# Minibinder variants against an Oceanospirillaceae glutamine amidotransferase

The target was a glutamine amidotransferase from Oceanospirillaceae, or possibly one domain of it.

Target sequence: MKIGILAAGITPDLLLASFPTYADMFLEQLAVIDQSFTFTTYDVRLGFFPESVTECDAWLITGSKSDAYADEAWILRLCEVIKDIDQLKRPLVGICFGHQIIARALGGRVEKFEGGWGVGVHQYQIDESLPMLANNQSIALCAFHQDQVVEKPERARVILRSDFCQNAGLIYDDHILTFQGHPEFSEEYEKELINLYDGQQLTAQQAKEARDTLGVNEIYSLQLMKGIASFLKKPE

The site centred on the target strand from F37 to D43. It was bordered by a helix bearing D24, L27 and E28, a loop bearing L46, F48 and E51, and a patch formed by I10, D13 and L16.

Starting binder, 81 residues: GKEIEEAIEKVADKVRDFKARGINLDLKEVHKILEDAVEKFEKNTGEKVVYISVQMYESEGKDIPLVSLLFQGIYFRVHIR

In silico complex, binder last:
């Protein structure tokens, strides 16, 4: 089964010596979970797109430092690719920026959130259970975002929410699944990303509070990644 | 393998040529070079390359290609300067 990774961003250059790209974080983990997967990465920021969405059996859109509400040419083109994948009913997963751009492409609205940054480990309530969420009332994920889906598309259903992030997990019909949180991040990576932003886009207080959430609760990252692997394998 | 190392060197030569000519790197051509080398390697060895990934990152004002691959449970990354 061939998975297309639409790489909308990349790990900051200062962290690439120690950590994979965002695309490779997914590839490494999904390849361990299911050895039948093969992958193609498309660096869409540089205009590298599939010629047809039939080139892969399923699709995943990564996080990015870019704003999903921006009108850059590659972002607008990515919205058209999302619509094409949706029309063919191919499995599609979106994480962080990917969650936001899918919502935008399908009629929602994304904005820089007035409540500020979501950083560190966040707890999300399950509004609609899925097999990958079974036997849980809430799950914890790493978060690193300033923007949010502030208005979900009408066809989307909320599966995860928090007081800070009302649309933290969305499902569209049965073939599109998106999360604001980062199941591909380790807590080690989250810590280093917080440290990189400390005294930059995060105040020292924000960075301290975010670091204090690490190592407190068990993150659901592995179980959610297994659920994503099963979702990508859905027949359509 | 030898085929994969040759492909990485060929990609590095293409990157240097494009930079010297002041043109954008053709990621589609880079991807094809690597895919062809992977097919040859897999046919010759019977081993499977799980993925090849090429992305660009900026460092010190320069665009640097990063080639990543997973082979026999070993993760390789090559930064092409």
């Amino acid at each position: 089964m061939k998975i297309g990774i639409l790489a909308a961003g990349i790990t900051p250059d200062l962290l690439l010596a120690s950590f994979p790209t965002y695309a490779d974080m997914f590839l490494e983990q999904l390849a361990v979970i299911d050895q039948s997967f093969t992958f193609t990465t498309y660096d869409v920021r540089l205009g590298f797109f599939p010629e047809s969405v039939t080139e892969c059996d399923a699709w995943l859109i990564t996080g990015s430092k870019s704003d999903a509400y921006a009108d850059e040419a590659w972002i607008l083109r990515l919205c058209e690719v999302i619509k094409d994948i949706d029309q063919l009913k191919r499995p599609l997963v979106g994480i962080c920026f990917g969650h936001q751009i899918i919502a935008r492409a399908l009629g929602g609205r994304v904005e820089k959130f007035e409540g500020g940054w979501g950083v560190g480990v966040h707890q999300y309530q399950i509004d609609e259970s899925l097999p990958m969420l079974a036997n849980n009332q809430s799950i914890a994920l790493c978060a690193f975002h300033q923007d949010q889906v502030v208005e979900k598309p009408e066809r989307a259903r909320v599966i995860l929410r928090s007081d800070f992030c009302q649309n933290a997990g969305l499902i569209y019909d049965d073939h599109i699944l998106t999360f604001q949180g980062h199941p591909e991040f380790s807590e080690e990576y989250e810590k280093e990303l917080i440290n990189l932003y400390d005294g930059q886009q995060l105040t020292a207080q924000q960075a301290k509070e975010a670091r204090d959430t690490l190592g407190v609760n068990e993150i659901y990252s592995l179980q959610l990644m297994k659920g994503i692997a099963s979702f990508l394998k859905k027949p359509e | 393998g030898k085929e994969i190392e040759e492909a990485i060197e060929k990609v590095a030569d293409k990157v240097r040529d494009f930079k010297a000519r002041g043109i954008n790197l053709d990621l589609k051509e880079v991807h094809k070079i690597l895919e062809d080398a992977v097919e040859k390697f897999e046919k010759n060895t019977g081993e499977k390359v799980v993925y090849i990934s090429v992305q660009m990152y900026e460092s010190e004002g320069k665009d640097i290609p990063l080639v990543s691959l997973l082979f026999q449970g070993i993760y390789f990354r090559v930064h092409i300067r």

Binder strand 1 ran along the target strand, helix 2 faced the loop, and strands 2 and 3 reached the target's helices. All structures and binding effects described here were computational predictions, not measurements. Each variant was made from the best design so far, called the reference, and compared with it. Below, residues belong to the binder unless marked as the target's.

## Strand 1 and its neighbours

K28R with V50L produced predicted binding about equivalent to the reference, and neither was kept. R28 preserved the salt bridge to target E51 and added contacts with target F48 and the F49 backbone. L50 formed a backbone hydrogen bond with target F39, which valine had only grazed. The extra contacts brought no evident advantage.

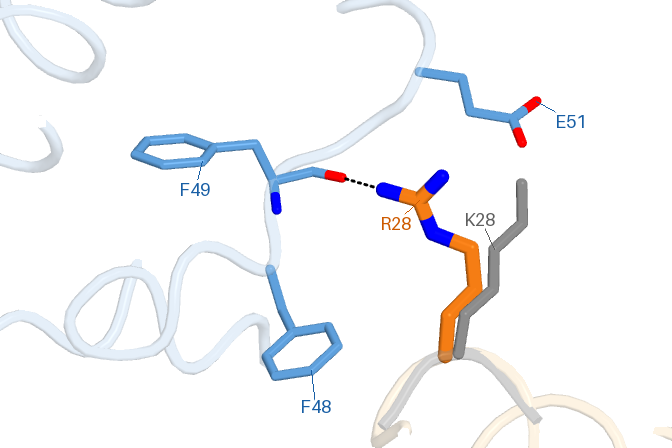
K28R beside target F48, F49 and E51, with the old side chain gray, the new one orange and target residues blue. Here and below, any dashes link polar atoms that lie close in one sampled model; only those that persist from model to model count as bonds in the text.

The Y51I, S53L variant was predicted to be strongly affinity-reducing. Y51 had rested against target L27 and F39, while S53 hydrogen-bonded to target D24 and T41. The variant could not be placed reliably. Leucine may have crowded a small polar site, although its effect was not isolated.

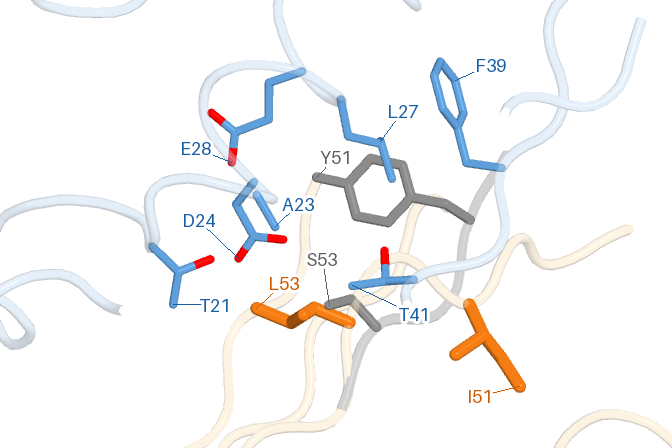
Y51I and S53L near target D24, L27, F39 and T41.

With Y51R and L70I made, the binder was expected to bind far worse. Its position on the target became uncertain. L70 had only brushed target A31, so arginine's charge beside hydrophobic target L27 and F39 was a plausible cause, though either substitution could have contributed.

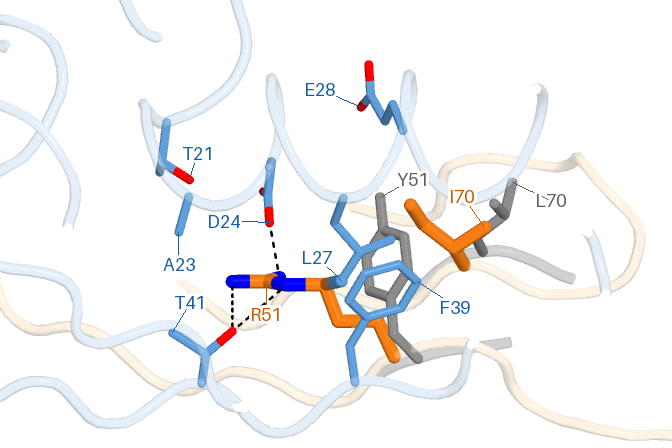
Y51R and L70I near target L27, E28 and F39.

E58D produced far looser predicted binding than the reference. E58 had made only glancing contact with target D13, and the variant gave no dependable complex. The contacts did not explain why shortening this acid cost so much.

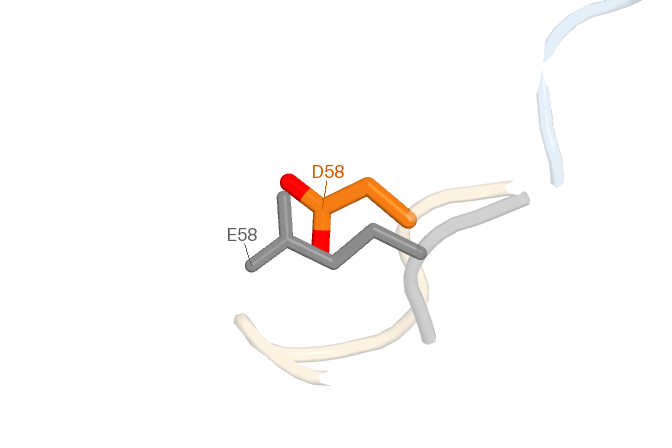
E58D, with no target residue close enough to be drawn.

K28V with M56H was classed as strongly affinity-reducing in the prediction. No clear binding arrangement emerged. Valine could not preserve the salt bridge to target E51. Histidine may also have fitted poorly where M56 had lain against target L46 and made backbone hydrogen bonds to target D43 and R45.

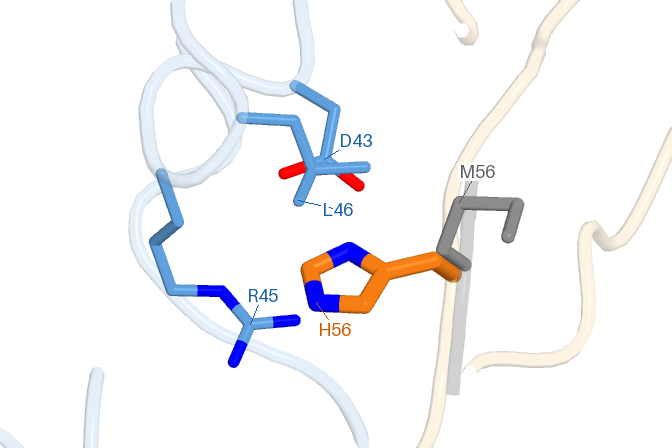
M56H beside target D43, R45 and L46.

Given Y51V and Q55W, the binder was predicted to bind far worse. Q55 had nestled among target A7, I10 and D43, hydrogen-bonding to target D43 and the G9 backbone. Tryptophan was probably too bulky for that role, but the variant had no trustworthy placement and also lacked the Y51 ring.

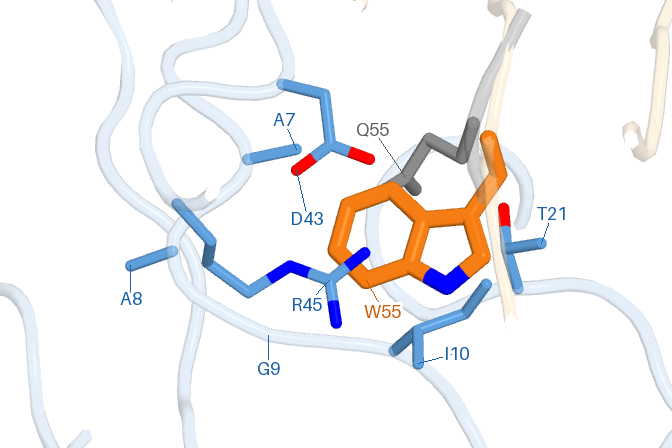
Q55W, laid onto the earlier design's pose, near target A7, G9, I10 and D43.

## The flanks of the paired strands

L27M with Y75L produced roughly equivalent modelled binding and was not retained. M27 covered target L46 and F48 as leucine had. L75 gave up tyrosine's hydrogen bonds to target D24 and E28 but still touched both, along with target P20, suggesting that those bonds were dispensable.

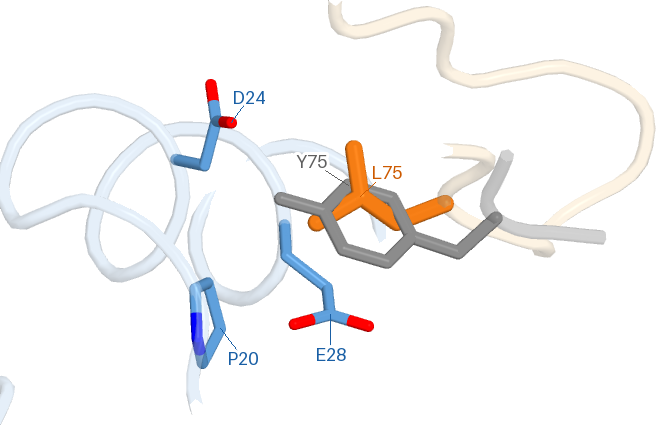
Y75L beside target P20, D24 and E28.

The L27Y, E35D variant was computed to be affinity-reducing. Y27 kept contact with target F48 but lost target L46, and D35 lost a faint contact with target T40. The hydrogen bonds from S53 to target D24 and from Y75 to target E28 also disappeared. A rigid ring may have suited this loop less than an aliphatic chain.

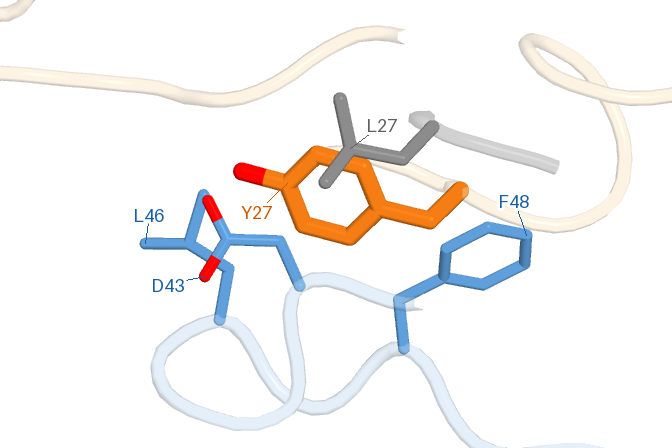
L27Y beside target D43, L46 and F48.

With K28I and Y57Q, the binder was expected to bind worse. The bound geometry was unresolved, but the substitutions removed both the charge that paired with target E51 and the ring that covered target I10, D13 and L16. Either loss could have been responsible.

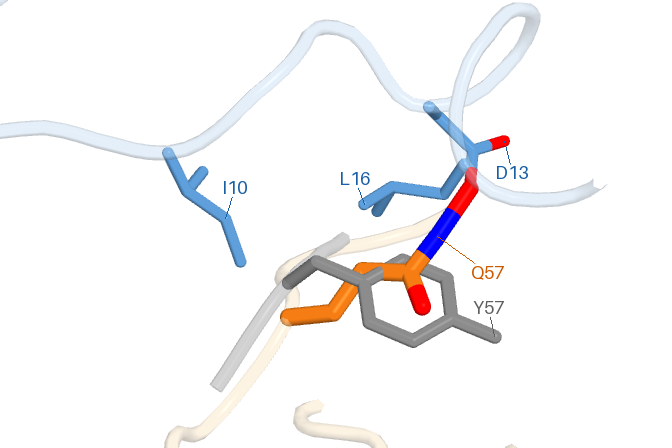
Y57Q near target I10, D13 and L16.

## Along the strand pairing

Y51G produced tighter predicted binding and became the reference. Glycine left little of tyrosine's contact with target L27 and F39, but binder L70 now reached target L27, and H31 met target T40. Removing the side chain may have let the surfaces settle closer. Isoleucine, arginine and valine had all retained bulk here, although each came with a second substitution.

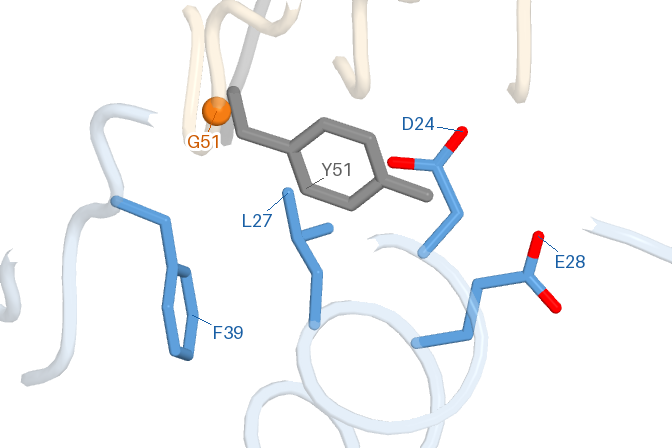
Y51G near target D24, L27, E28 and F39.

V54A with M56K was predicted to be strongly affinity-enhancing, and both were carried forward. A54 remained marginal to the interface, while K56 preserved methionine's contacts with target D43, R45 and L46. Elsewhere, H31 gained a hydrogen bond to target T40, and R77 to the backbone of target A17. Lysine may have complemented this acidic target, and alanine may have eased the fit, but their contributions were not separated.

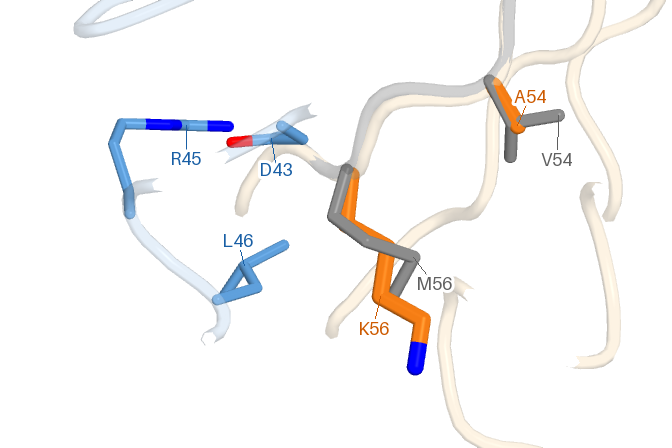
V54A and M56K beside target D43, R45 and L46.

With S59T, the binder was expected to bind about equally well, so serine stayed. Threonine pressed against target D13 and hydrogen-bonded to it, where serine had hardly reached. At this rim, the new bond may only have replaced one to water.

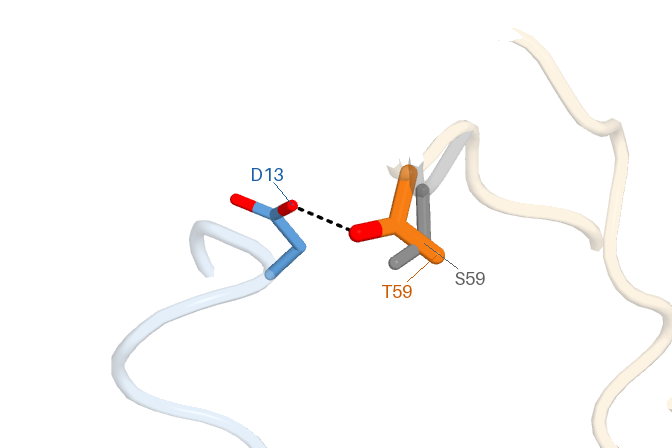
S59T beside target D13.

S53W produced far looser computed binding than the reference. Serine had sat against target T41, and the variant yielded no credible complex. This lone substitution suggested that position 53 had little spare room, in line with the earlier leucine variant.

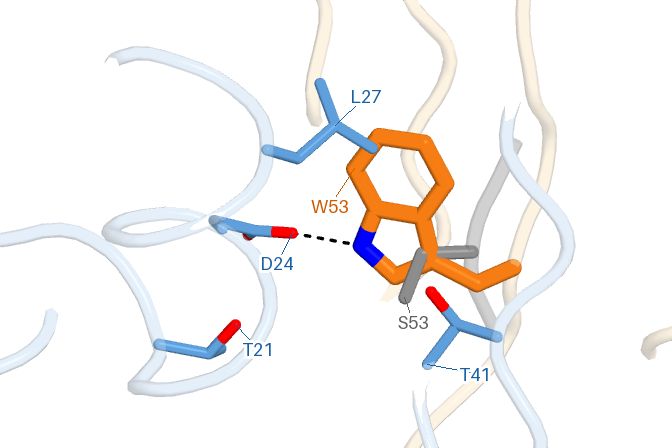
S53W near target T21, D24, L27 and T41.

The I52F, S53H variant was modelled as strongly affinity-reducing. H53 still touched target T41 and gained a hydrogen bond to target D24, but position 52 lost its backbone hydrogen bonds to target F39 and T41. The bonds from H31 and R77 went too. Added bulk at either position probably disturbed the strand pairing.

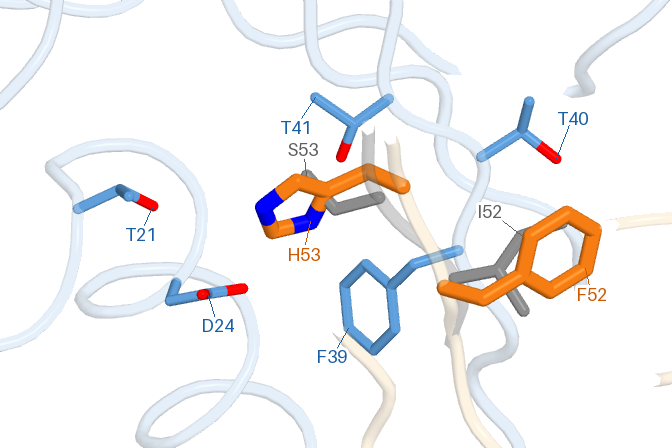
I52F and S53H near target D24, F39, T40 and T41.

Given L27G and Q55R, the binder was predicted to bind far worse. Glycine abandoned leucine's contacts with target D43 and L46. R55 kept the bond to target G9 and formed a salt bridge with target D43, but lay close to positively charged target R45. Lost packing, repulsion or both may have outweighed the salt bridge.

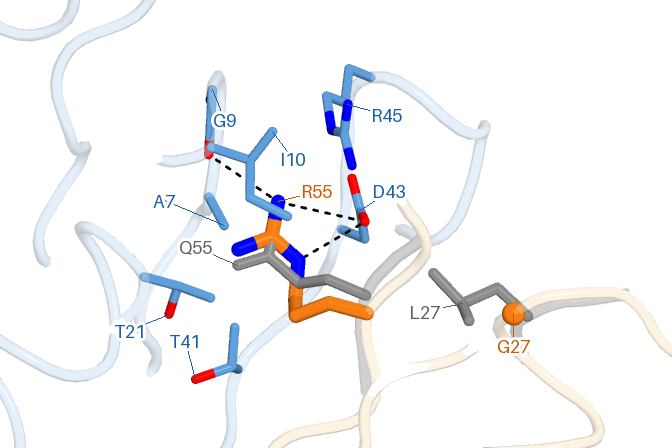
L27G and Q55R with target G9, I10, D43 and R45.

## Contacts with the target's loop and helix

L27I with Y75L produced tighter predicted binding, and this variant became the reference. I27 added target F48 to its contacts with target D43 and L46. L75 lost the hydrogen bond to target D24 but stayed against target D24 and E28. L66 gained contact with target L16, and L70 with target E28. Y75L had been neutral alongside L27M, so the difference may have reflected isoleucine or the intervening substitutions.

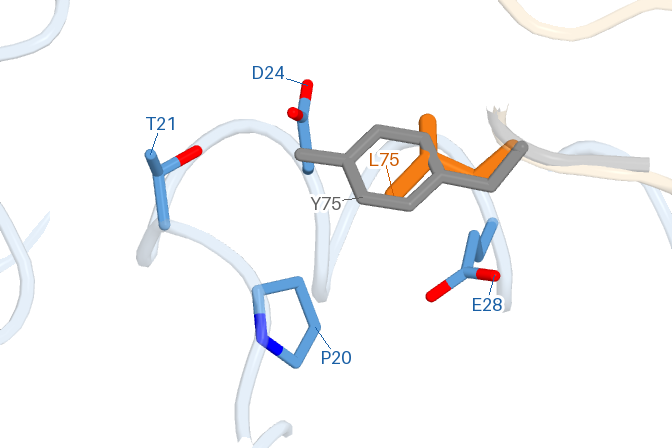
Y75L near target P20, T21, D24 and E28.

A54M with L75M was predicted to be affinity-reducing and was not kept. Each methionine touched the same target residues as its predecessor. However, I27 lost target D43, S53 lost its packing against target T41, and H31 lost its bond to target T40. The longer chains may have shifted the binder, at a cost that a restored bond from S53 to target D24 did not offset.

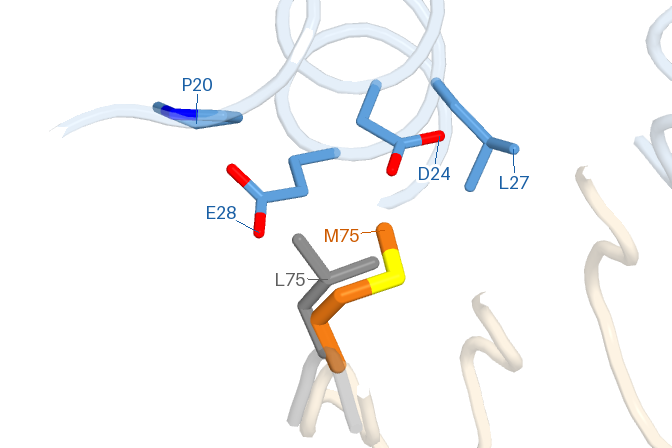
L75M near target P20, D24, L27 and E28.

## The whole interface

The best design carried L27I, Y51G, V54A, M56K and Y75L. It had a confidently modelled interface and was predicted to bind far better than the start.

Final sequence: GKEIEEAIEKVADKVRDFKARGINLDIKEVHKILEDAVEKFEKNTGEKVVGISAQKYESEGKDIPLVSLLFQGILFRVHIR

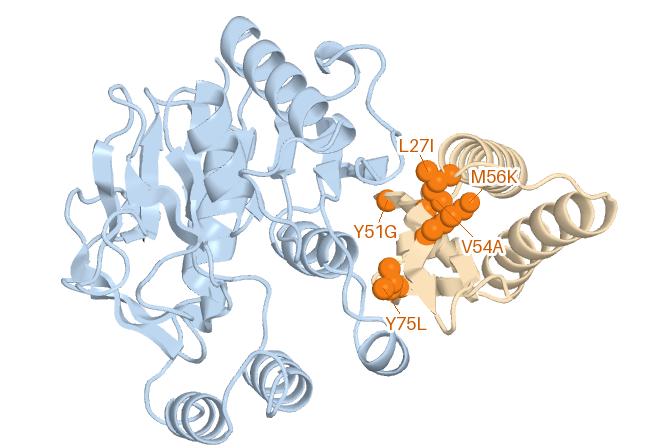
The final complex, with the target pale blue, the binder pale orange and side chains that differ from the start as orange spheres.

The predictions favored an undisturbed strand pairing, with the backbones of V50 and I52 bonded to the target strand at F39 and T41. Small residues suited the surrounding positions: glycine at 51, serine at 53, and alanine at 54 in combination with lysine at 56. Q55 supplied neutral hydrogen bonds to target G9 and D43, and Y57 an aromatic cover for target I10, D13 and L16.

On the flanks, the predictions favored branched aliphatic residues at 27, 66, 70 and 75, with a positive charge at 28 facing target E51. H31, S68 and R77 provided further hydrogen bonds. They disfavored bulk at 53 and aspartate at 58. Less certainly, because the substitutions came in pairs, they also disfavored phenylalanine at 52, tryptophan or arginine at 55, and glycine or tyrosine at 27.